# Reworking a nanobody against a phosphopantetheine-binding protein, one trial at a time

The target is a phosphopantetheine-binding protein from Eubacteriales Family XIII. Incertae Sedis; the stretch used here may be a single domain of it.

Target sequence: MDKYEQIARTVLEDACETDEIFEDYDMDLLDTGYLDSFALLEIIVSVEEAMGIKVKPTDINKEDIRTVNNFIRFLKKEGGGIADKLYL

Starting nanobody (VHH), numbered straight along the chain: QVQLVESGGGLVQPGGSLRLSCAASGFTLHDRRMYWVRQAPGKGPEWLSHMRSKGDKTKYTDSVKGRFTISRDNAKNTLYLQMNSLKPDDTAVYYCVARHVGPGGAPYWGQGTQVTVSS

The two are predicted to dock like this:
């Protein structure tokens, strides 16, 4: 499993409080109610902690967290060079 | 009937402390993801903190981290927010919000309690 997928799974499982969301990486987490719009701010905090980066509120939106696949794509975009030290 | 009732707000001087309570009825807190949210005059709602339904993890927005502590007492079915080192910018109505875990989870909001930080 690639390192961005590992980080995405950890962050989203914590926010949704379930691993059911990984049965379909394209499931709409907002429309289903697993996440809400307040989740964006808590997820920013989790991403900054996991990746050791700063994420501006303007760099992330609801579409980035709408599915597991979108969130993996977002992490890859933001996450240049540092993920190797977060291999736990 | 599901209800959340916040209390413990009031007038406090800068640097002071308050403890907010959120009493739940009609459901049990250990089955819900719980939030504290505030709304200052003329502003939109601001998420401050949450606690996972299991009670095992909490998170805070940067502006309150280190000053505010979310906790709960399952026996009293009550959520708390301990607020220390209060600042004028903390002046707002504070809401407790409960959300069902899983699909279809719409949030329930309490009625709010006013916190005013002024000398």
């Amino acid at each position: 499993m690639d390192k961005y997928e590992q980080i995405a799974r950890t962050v989203l499982e914590d926010a949704c409080e379930t691993d059911e969301i990984f049965e379909d990486y394209d499931m709409d987490l907002l429309d289903t109610g697993y996440l809400d719009s307040f989740a964006l701010l808590e997820i920013i905090v989790s991403v900054e902690e996991a990746m050791g980066i700063k994420v501006k509120p303007t760099d992330i939106n609801k579409e980035d967290i709408r599915t597991v696949n979108n969130f993996i794509r977002f992490l890859k975009k933001e996450g240049g060079g540092i993920a190797d030290k977060l291999y736990l | 009937q599901v209800q959340l009732v916040e209390s413990g707000g009031g007038l406090v001087q800068p640097g002071g402390s308050l403890r907010l309570s959120c009493a739940a009825s009609g459901f049990t807190l250990h089955d819900r993801r719980m939030y504290w949210v505030r709304q200052a005059p003329g502003k939109g709602p601001e998420w401050l903190s949450h606690m996972r339904s299991k009670g095992d993890k909490t998170k805070y927005t940067d502006s309150v981290k280190g000053r505010f502590t979310i906790s709960r007492d399952n026996a009293k079915n009550t959520l708390y927010l301990q607020m220390n080192s209060l600042k004028p910018d903390d002046t707002a109505v504070y809401y407790c919000v409960a959300r069902h875990v899983g699909p279809g989870g719409a949030p329930y909001w309490g009625q709010g309690t006013q916190v005013t930080v002024s000398s």

Nobody measured binding here: the structures, and the effects of every mutation, are what a structure prediction model gave back.

## CDR1 position 33 and its partners

Trial 1 combined R33L with P103A. In the starting design, the binder's R33 sat in CDR1, where its side chain hydrogen-bonded to the backbone of the target's A15, packed against that residue and formed salt bridges with E17 and E42. P103, in CDR3, packed on the target's Y34. R33L plus P103A — predicted call: worse. Neither new residue was placed with confidence, so there are no new contacts to read. A likely factor is that leucine has no charge to offer E17 and E42, but the trial can't separate that from the loss of proline at 103. The starting design stayed the working design.

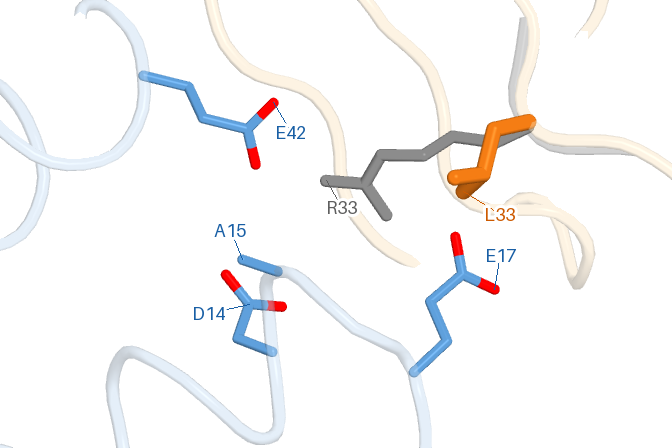
R33L laid onto the earlier design's pose, with the old side chain gray, the new one orange and the target's D14, A15, E17 and E42 blue. Dashes in these pictures mark polar contacts in a single prediction; the text goes by what most predictions agree on, which may be fewer bonds.

Trial 2 combined R33W with G105E. The same arginine was replaced, this time by a large aromatic residue, while G105 in CDR3 had only slight contact with the target's T32 and G33. What the pair produced in the model, where the target is concerned, was weaker binding. Again neither new side chain had a trustworthy position. Tryptophan is as unable as leucine to pair with the acids, which may be part of the reason, though G105E could have contributed as well. The working design did not change.

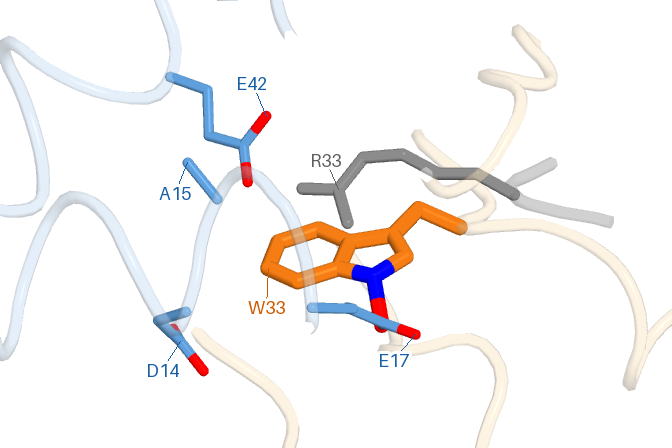
R33W, shown with the target's D14, A15, E17 and E42.

Trial 3 combined R33K with D56N. R33 still had the contacts described above; D56, in CDR2, had no lasting contact with the target. Swapping in both was predicted to leave the nanobody a stronger binder of the target. K33's side chain hydrogen-bonded to the backbone of D14 and A15, packed on E17 and kept the salt bridge with E42. Nearby, the binder's Y35 and H50 gained hydrogen bonds to E42 and D14, and P45 now packed on L41. N56 still touched nothing steadily. Lysine keeps the positive charge this acidic patch seems to favor, but D56N also removed a negative charge from the binder, so the credit is shared. Both mutations were carried forward.

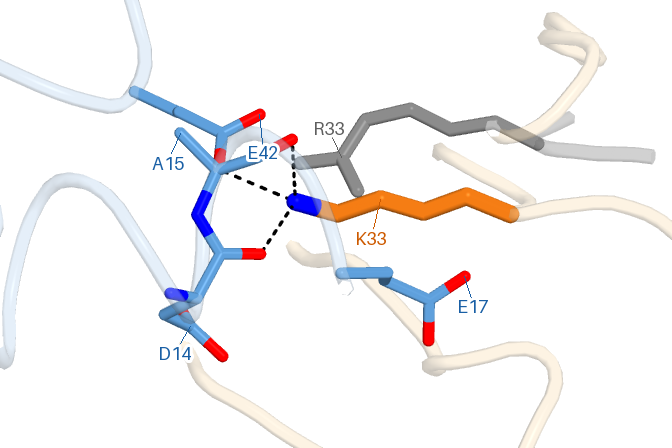
R33K, shown with the target's D14, A15, E17 and E42.

## CDR2 and the CDR3 residue facing Y34

Trial 4 combined K54R with P103R. K54, in CDR2, only grazed the target's E17, and P103 packed on Y34. With these two mutations, the binder's predicted hold on the target was about the same. R54 had no steady contact, while R103 still packed on Y34, and the backbone of G104 gained a hydrogen bond with the backbone of G33. K54R preserved the charge and P103R preserved the contact with Y34, which may be why little changed. Neither mutation was adopted.

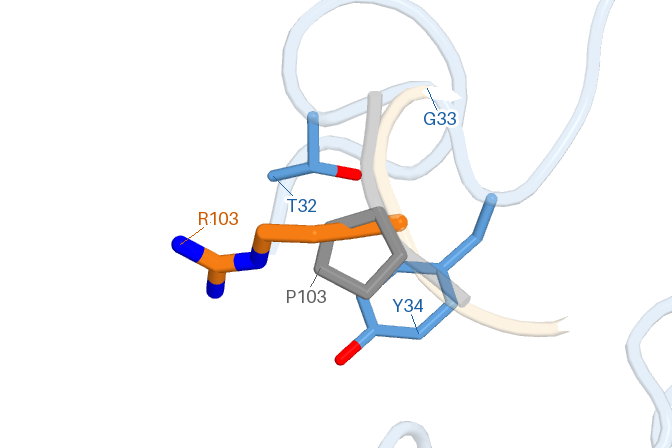
P103R, shown with the target's T32, G33 and Y34.

## CDR3 against F38, G33 and Y34

Trial 5 was P107V alone. In the working design, P107 packed on the target's D36, near the end of CDR3. P107V — predicted call: better. V107 packed on F38 instead. The loop around it shifted its contacts too: V101 moved from E17 to C16 and Y34, and the backbone hydrogen bond between G104 and T32 gave way to one between G102 and G33. K33 lost its hydrogen bond to the backbone of A15. A plausible reading is that a nonpolar side chain does more against aromatic F38 than against charged D36. P107V joined the working design.

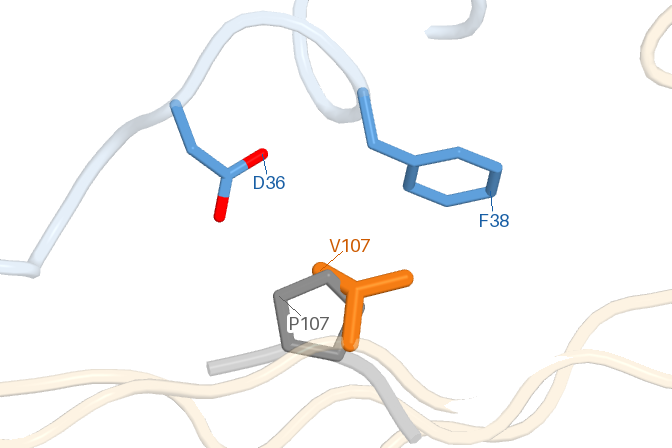
P107V, shown with the target's D36 and F38.

Trial 6 was G102P. G102 met the target through its backbone, which shared a hydrogen bond with the backbone of G33. What G102P produced, where the target is concerned, was much weaker predicted binding. P102 had no steady contact with the target. G104 picked up a backbone hydrogen bond with G33, but V37 lost its packing on F38, R99 lost its hydrogen bond to the backbone of Y34, and V101 traded C16 for E17. Proline is stiffer than glycine and less able to hydrogen-bond through its backbone, which probably hurt here. The working design was kept.

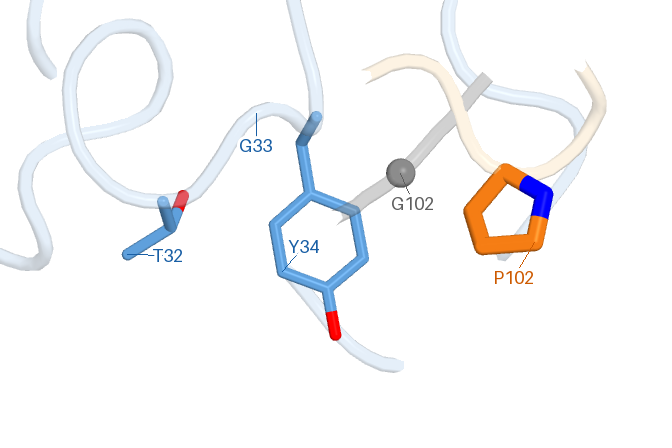
G102P, shown with the target's T32, G33 and Y34.

Trial 7 combined V97D with G102A. V97, at the start of CDR3, packed on F38, and G102 held its backbone hydrogen bond with G33. Swapping in both was predicted to leave the nanobody a far weaker binder of the target. Neither replacement had a reliable position. A negative charge in place of a nonpolar side chain against F38 is an obvious suspect, but G102A was changed at the same time and can't be cleared. Neither was kept.

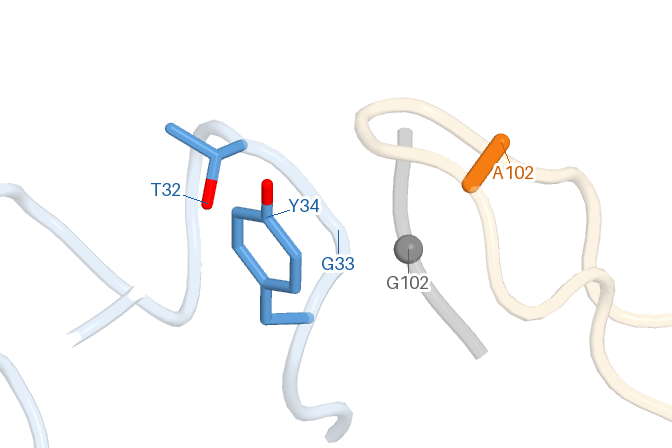
G102A, shown with the target's T32, G33 and Y34.

Trial 8 was V101K. V101 packed on the target's C16 and Y34 from the middle of CDR3. With V101K, the binder's hold on the target was predicted to loosen. K101 packed on E17 and no longer on C16 or Y34, and no salt bridge with E17 appeared. Giving up nonpolar packing for a charge that went unpaired is the likely cost. The working design kept its valine.

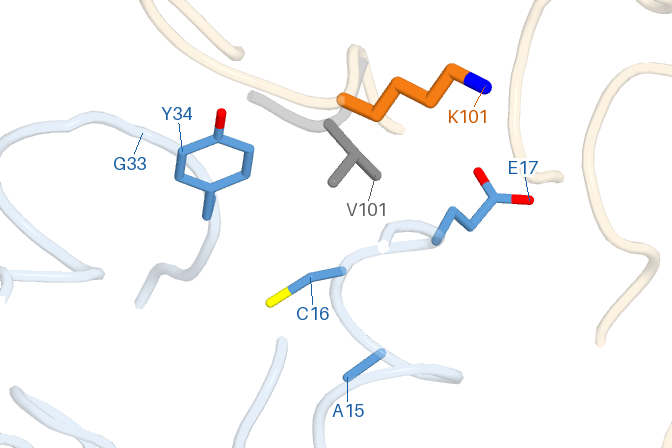
V101K, shown with the target's A15, C16, E17, G33 and Y34.

## Back to CDR1: positions 33 and 35

Trial 9 was K33R, which put the original arginine back into the improved background. K33 hydrogen-bonded to the backbone of D14, packed on E17 and had a salt bridge with E42. K33R — predicted call: worse. On its own, R33 looked well connected: it kept the hydrogen bond to the backbone of D14, packed on A15 and E17, and formed salt bridges with D14, E17 and E42. But H50 lost its hydrogen bond to D14, and R52 lost its salt bridges with E13 and D14. Arginine may have been competing with its binder neighbors for the same acids. Lysine stayed.

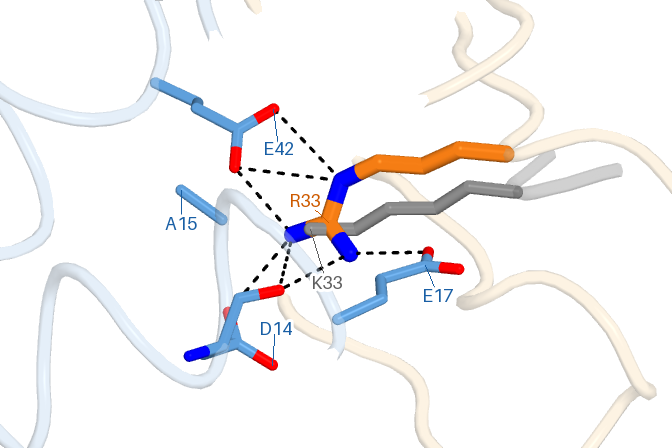
K33R, shown with the target's D14, A15, E17 and E42.

Trial 10 combined Y35W with V97A. Y35 packed on the target's F38 and E42 and hydrogen-bonded to E42; V97 packed on F38. What the pair produced in the model, where the target is concerned, was far weaker binding. Neither new residue could be placed with confidence. Both mutations altered side chains that met F38, one becoming bulkier and the other smaller, so a poorer fit there is a reasonable guess, with no way to divide the blame. The working design stood.

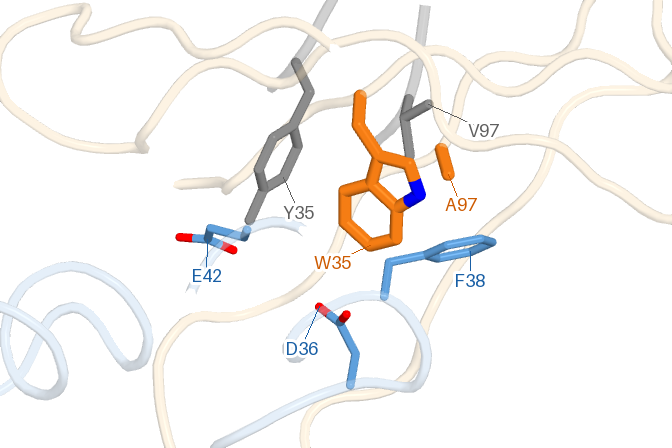
Y35W and V97A, shown with the target's D36, F38 and E42.

## The CDR3 residues at 100, 105 and 106

Trial 11 combined H100K with A106Y. Neither H100 nor A106 had a steady contact with the target. Swapping in both was predicted to leave the nanobody a stronger binder of the target. Yet K100 and Y106 had no steady contact either, so the contacts don't explain the gain, and nothing shows which mutation mattered. Both were carried forward.

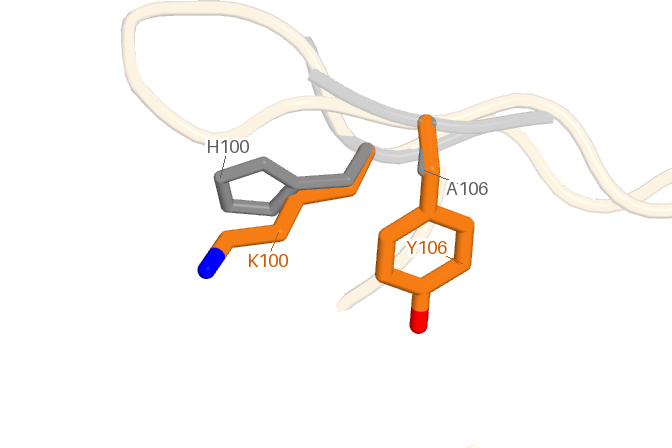
H100K and A106Y, with no target residue close enough to be drawn.

Trial 12 was G105S. In the working design, G105 had no steady contact with the target. With G105S, the binder's predicted hold on the target tightened. S105 packed on G33, and in CDR2 K59 gained a salt bridge with E49. There were losses as well: R99 gave up its salt bridge with E42, V101 its packing on C16, and D62 its packing on E49. Serine is small, and may simply add a little contact where glycine had no side chain to offer. G105S joined the working design.

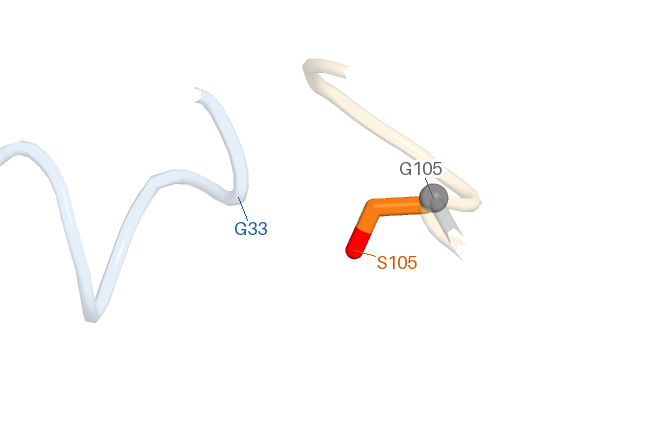
G105S, shown with the target's G33.

## CDR3 positions 101, 102 and 107, with CDR2 position 55

Trial 13 combined G102R with V107R. G102 still shared its backbone hydrogen bond with G33, and V107 packed on F38. G102R plus V107R — predicted call: far worse. This happened despite plenty of new contacts: R102 packed on T32, G33 and Y34 and hydrogen-bonded to Y34, while R107 formed a salt bridge with D36 and still packed on F38. R99 and S105 also gained hydrogen bonds to the backbone of G33. In exchange, G102's backbone hydrogen bond was gone, Y35 and V97 no longer packed on F38, and R99 lost its hydrogen bond to the backbone of A15. Two large charged side chains may have disturbed the nonpolar packing around F38. Neither was kept.

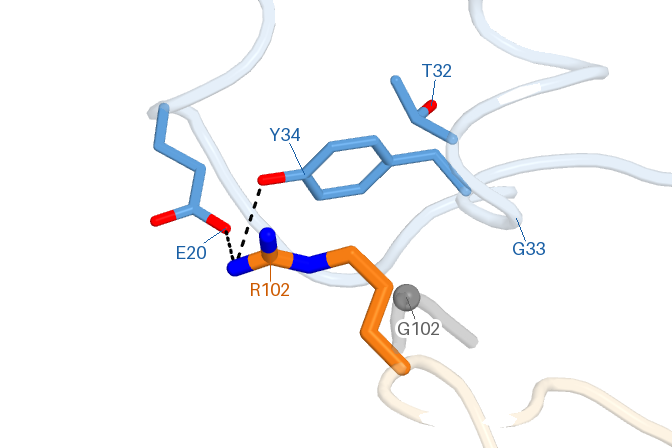
G102R, shown with the target's E20, T32, G33 and Y34.

Trial 14 combined G55S with V101I. G55, in CDR2, had no steady contact with the target, and V101 packed on Y34. What the pair produced, where the target is concerned, was tighter predicted binding. I101 packed on C16, E17 and Y34, while S55 still touched nothing steadily. R99 regained its salt bridge with E42, and R52 lost one with E17. Isoleucine is a slightly larger nonpolar residue than valine, which fits its wider contact, though G55S can't be ruled out as a contributor. Both were carried forward.

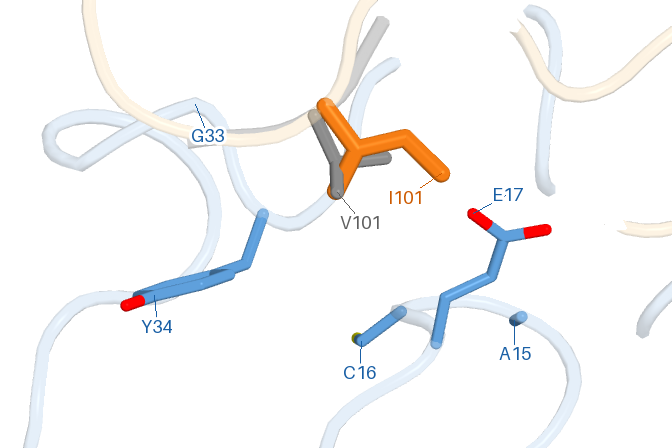
V101I, shown with the target's A15, C16, E17, G33 and Y34.

## CDR2 position 52, with positions 33 and 107

Trial 15 combined R52K with V107K. R52 had salt bridges with the target's E13 and D14 and packed on E17; V107 packed on D36 and F38. Swapping in both was predicted to leave the nanobody a far weaker binder of the target. K52 kept D14 and E17 but lost E13. K107 still packed on D36 and F38, and added a salt bridge with D36 and a hydrogen bond to S37. Elsewhere, Y35 lost its contacts with E42. A charged side chain beside F38 may have cost more than its new polar contacts returned, but R52K shares the blame. The working design was unchanged.

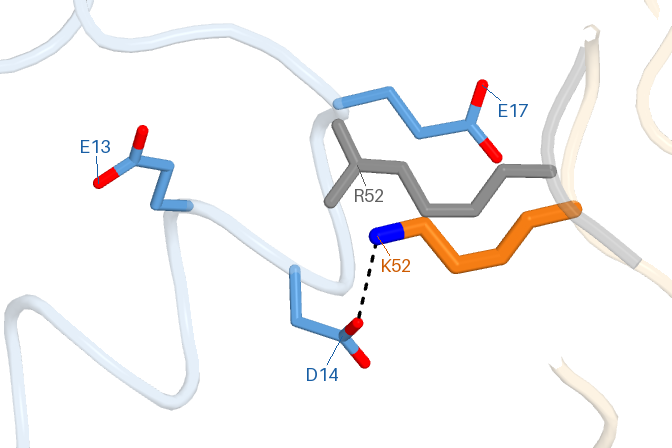
R52K, shown with the target's E13, D14 and E17.

Trial 16 combined K33S with R52K. K33 had its hydrogen bond to the backbone of D14, its packing on E17 and its salt bridge with E42; R52 was as just described. With both mutations, the binder's hold on the target was predicted to loosen greatly. S33 managed only a hydrogen bond to E17, and K52 only packing on E17. H50 also lost its hydrogen bond to D14, and R99 its packing on F38. The salt bridges from 33 and 52 had all vanished, a likely cause, though the two positions can't be weighed separately. Neither mutation was adopted.

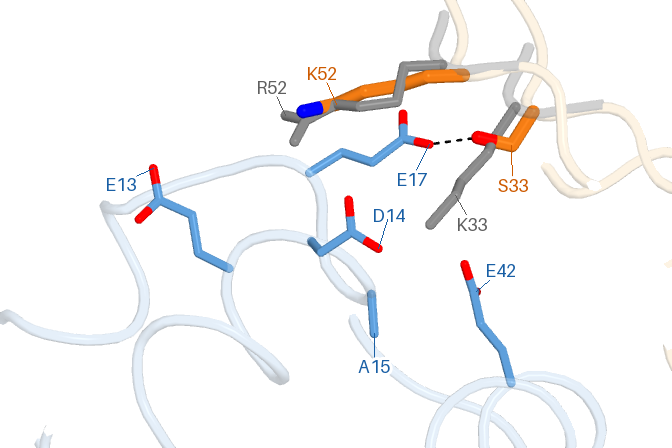
R52K and K33S, shown with the target's E13, D14, A15, E17 and E42.

Trial 17 was K33W, this time with no partner. The lysine's contacts were the same as in the previous trial. K33W — predicted call: far worse. W33 had no dependable position. Here the effect belongs to position 33 alone, and the loss of positive charge among acids is the simplest explanation. Lysine stayed.

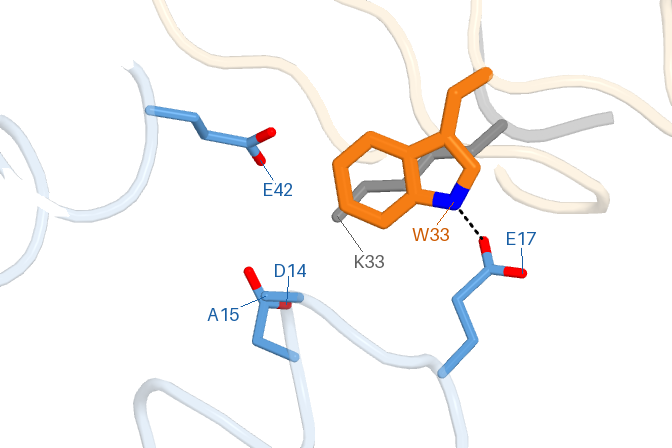
K33W, shown with the target's D14, A15, E17 and E42.

## CDR3 position 107

Trial 18 was V107N. V107 packed on D36 and F38. What V107N produced, where the target is concerned, was weaker predicted binding. N107 hydrogen-bonded to D36 and still packed on F38, but R99 lost its salt bridge with D36. A polar side chain probably suits F38 less well than valine does. The working design kept V107.

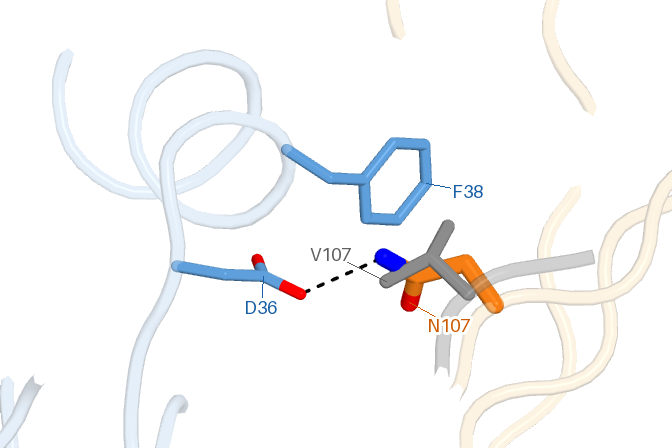
V107N, shown with the target's D36 and F38.

## The final design

The best design overall was the one from trial 14. It carries R33K, G55S, D56N, H100K, V101I, G105S, A106Y and P107V, and is predicted to bind far better than the starting nanobody.

Final sequence: QVQLVESGGGLVQPGGSLRLSCAASGFTLHDRKMYWVRQAPGKGPEWLSHMRSKSNKTKYTDSVKGRFTISRDNAKNTLYLQMNSLKPDDTAVYYCVARKIGPGSYVYWGQGTQVTVSS

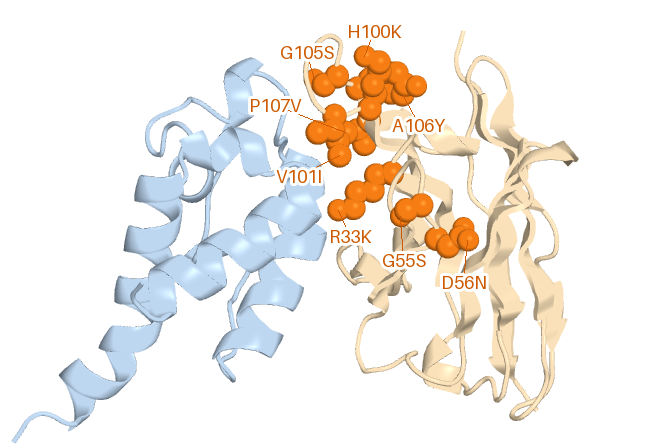
The whole final complex, with the target pale blue, the binder pale orange and the side chains that differ from the start as orange spheres.

## What this target wants from a binder

The predictions favor positive charge against the target's acidic patch of E13, D14, E17 and E42. At position 33 that means lysine: arginine and tryptophan each fared worse when tested alone, and leucine and serine did so alongside other mutations. Position 52 looks best left as arginine, though lysine was only tried there with partners. R99, which reaches D36 and E42, was never mutated, so its importance is inferred from contacts alone.

Around F38, they favor nonpolar side chains. At 107, valine beat both proline and asparagine in single swaps, and lysine and arginine did badly in pairs, even with a salt bridge to D36. V97 and Y35 also meet F38 and are worth keeping, on the weaker evidence of paired mutations.

Near C16 and Y34, position 101 suits a nonpolar residue. Lysine alone was worse; isoleucine came with a gain it shares with G55S. Next to G33, glycine is the safe choice at 102, where proline alone was very costly, while serine at 105 helped on its own.

The things to avoid are uncharged replacements at 33, polar or charged ones at 107, and proline at 102. It is also wise not to judge a mutation by its new contacts alone: K33R and the G102R and V107R pair gained several and still fared worse. The gain from H100K and A106Y remains unexplained, so it offers no general rule.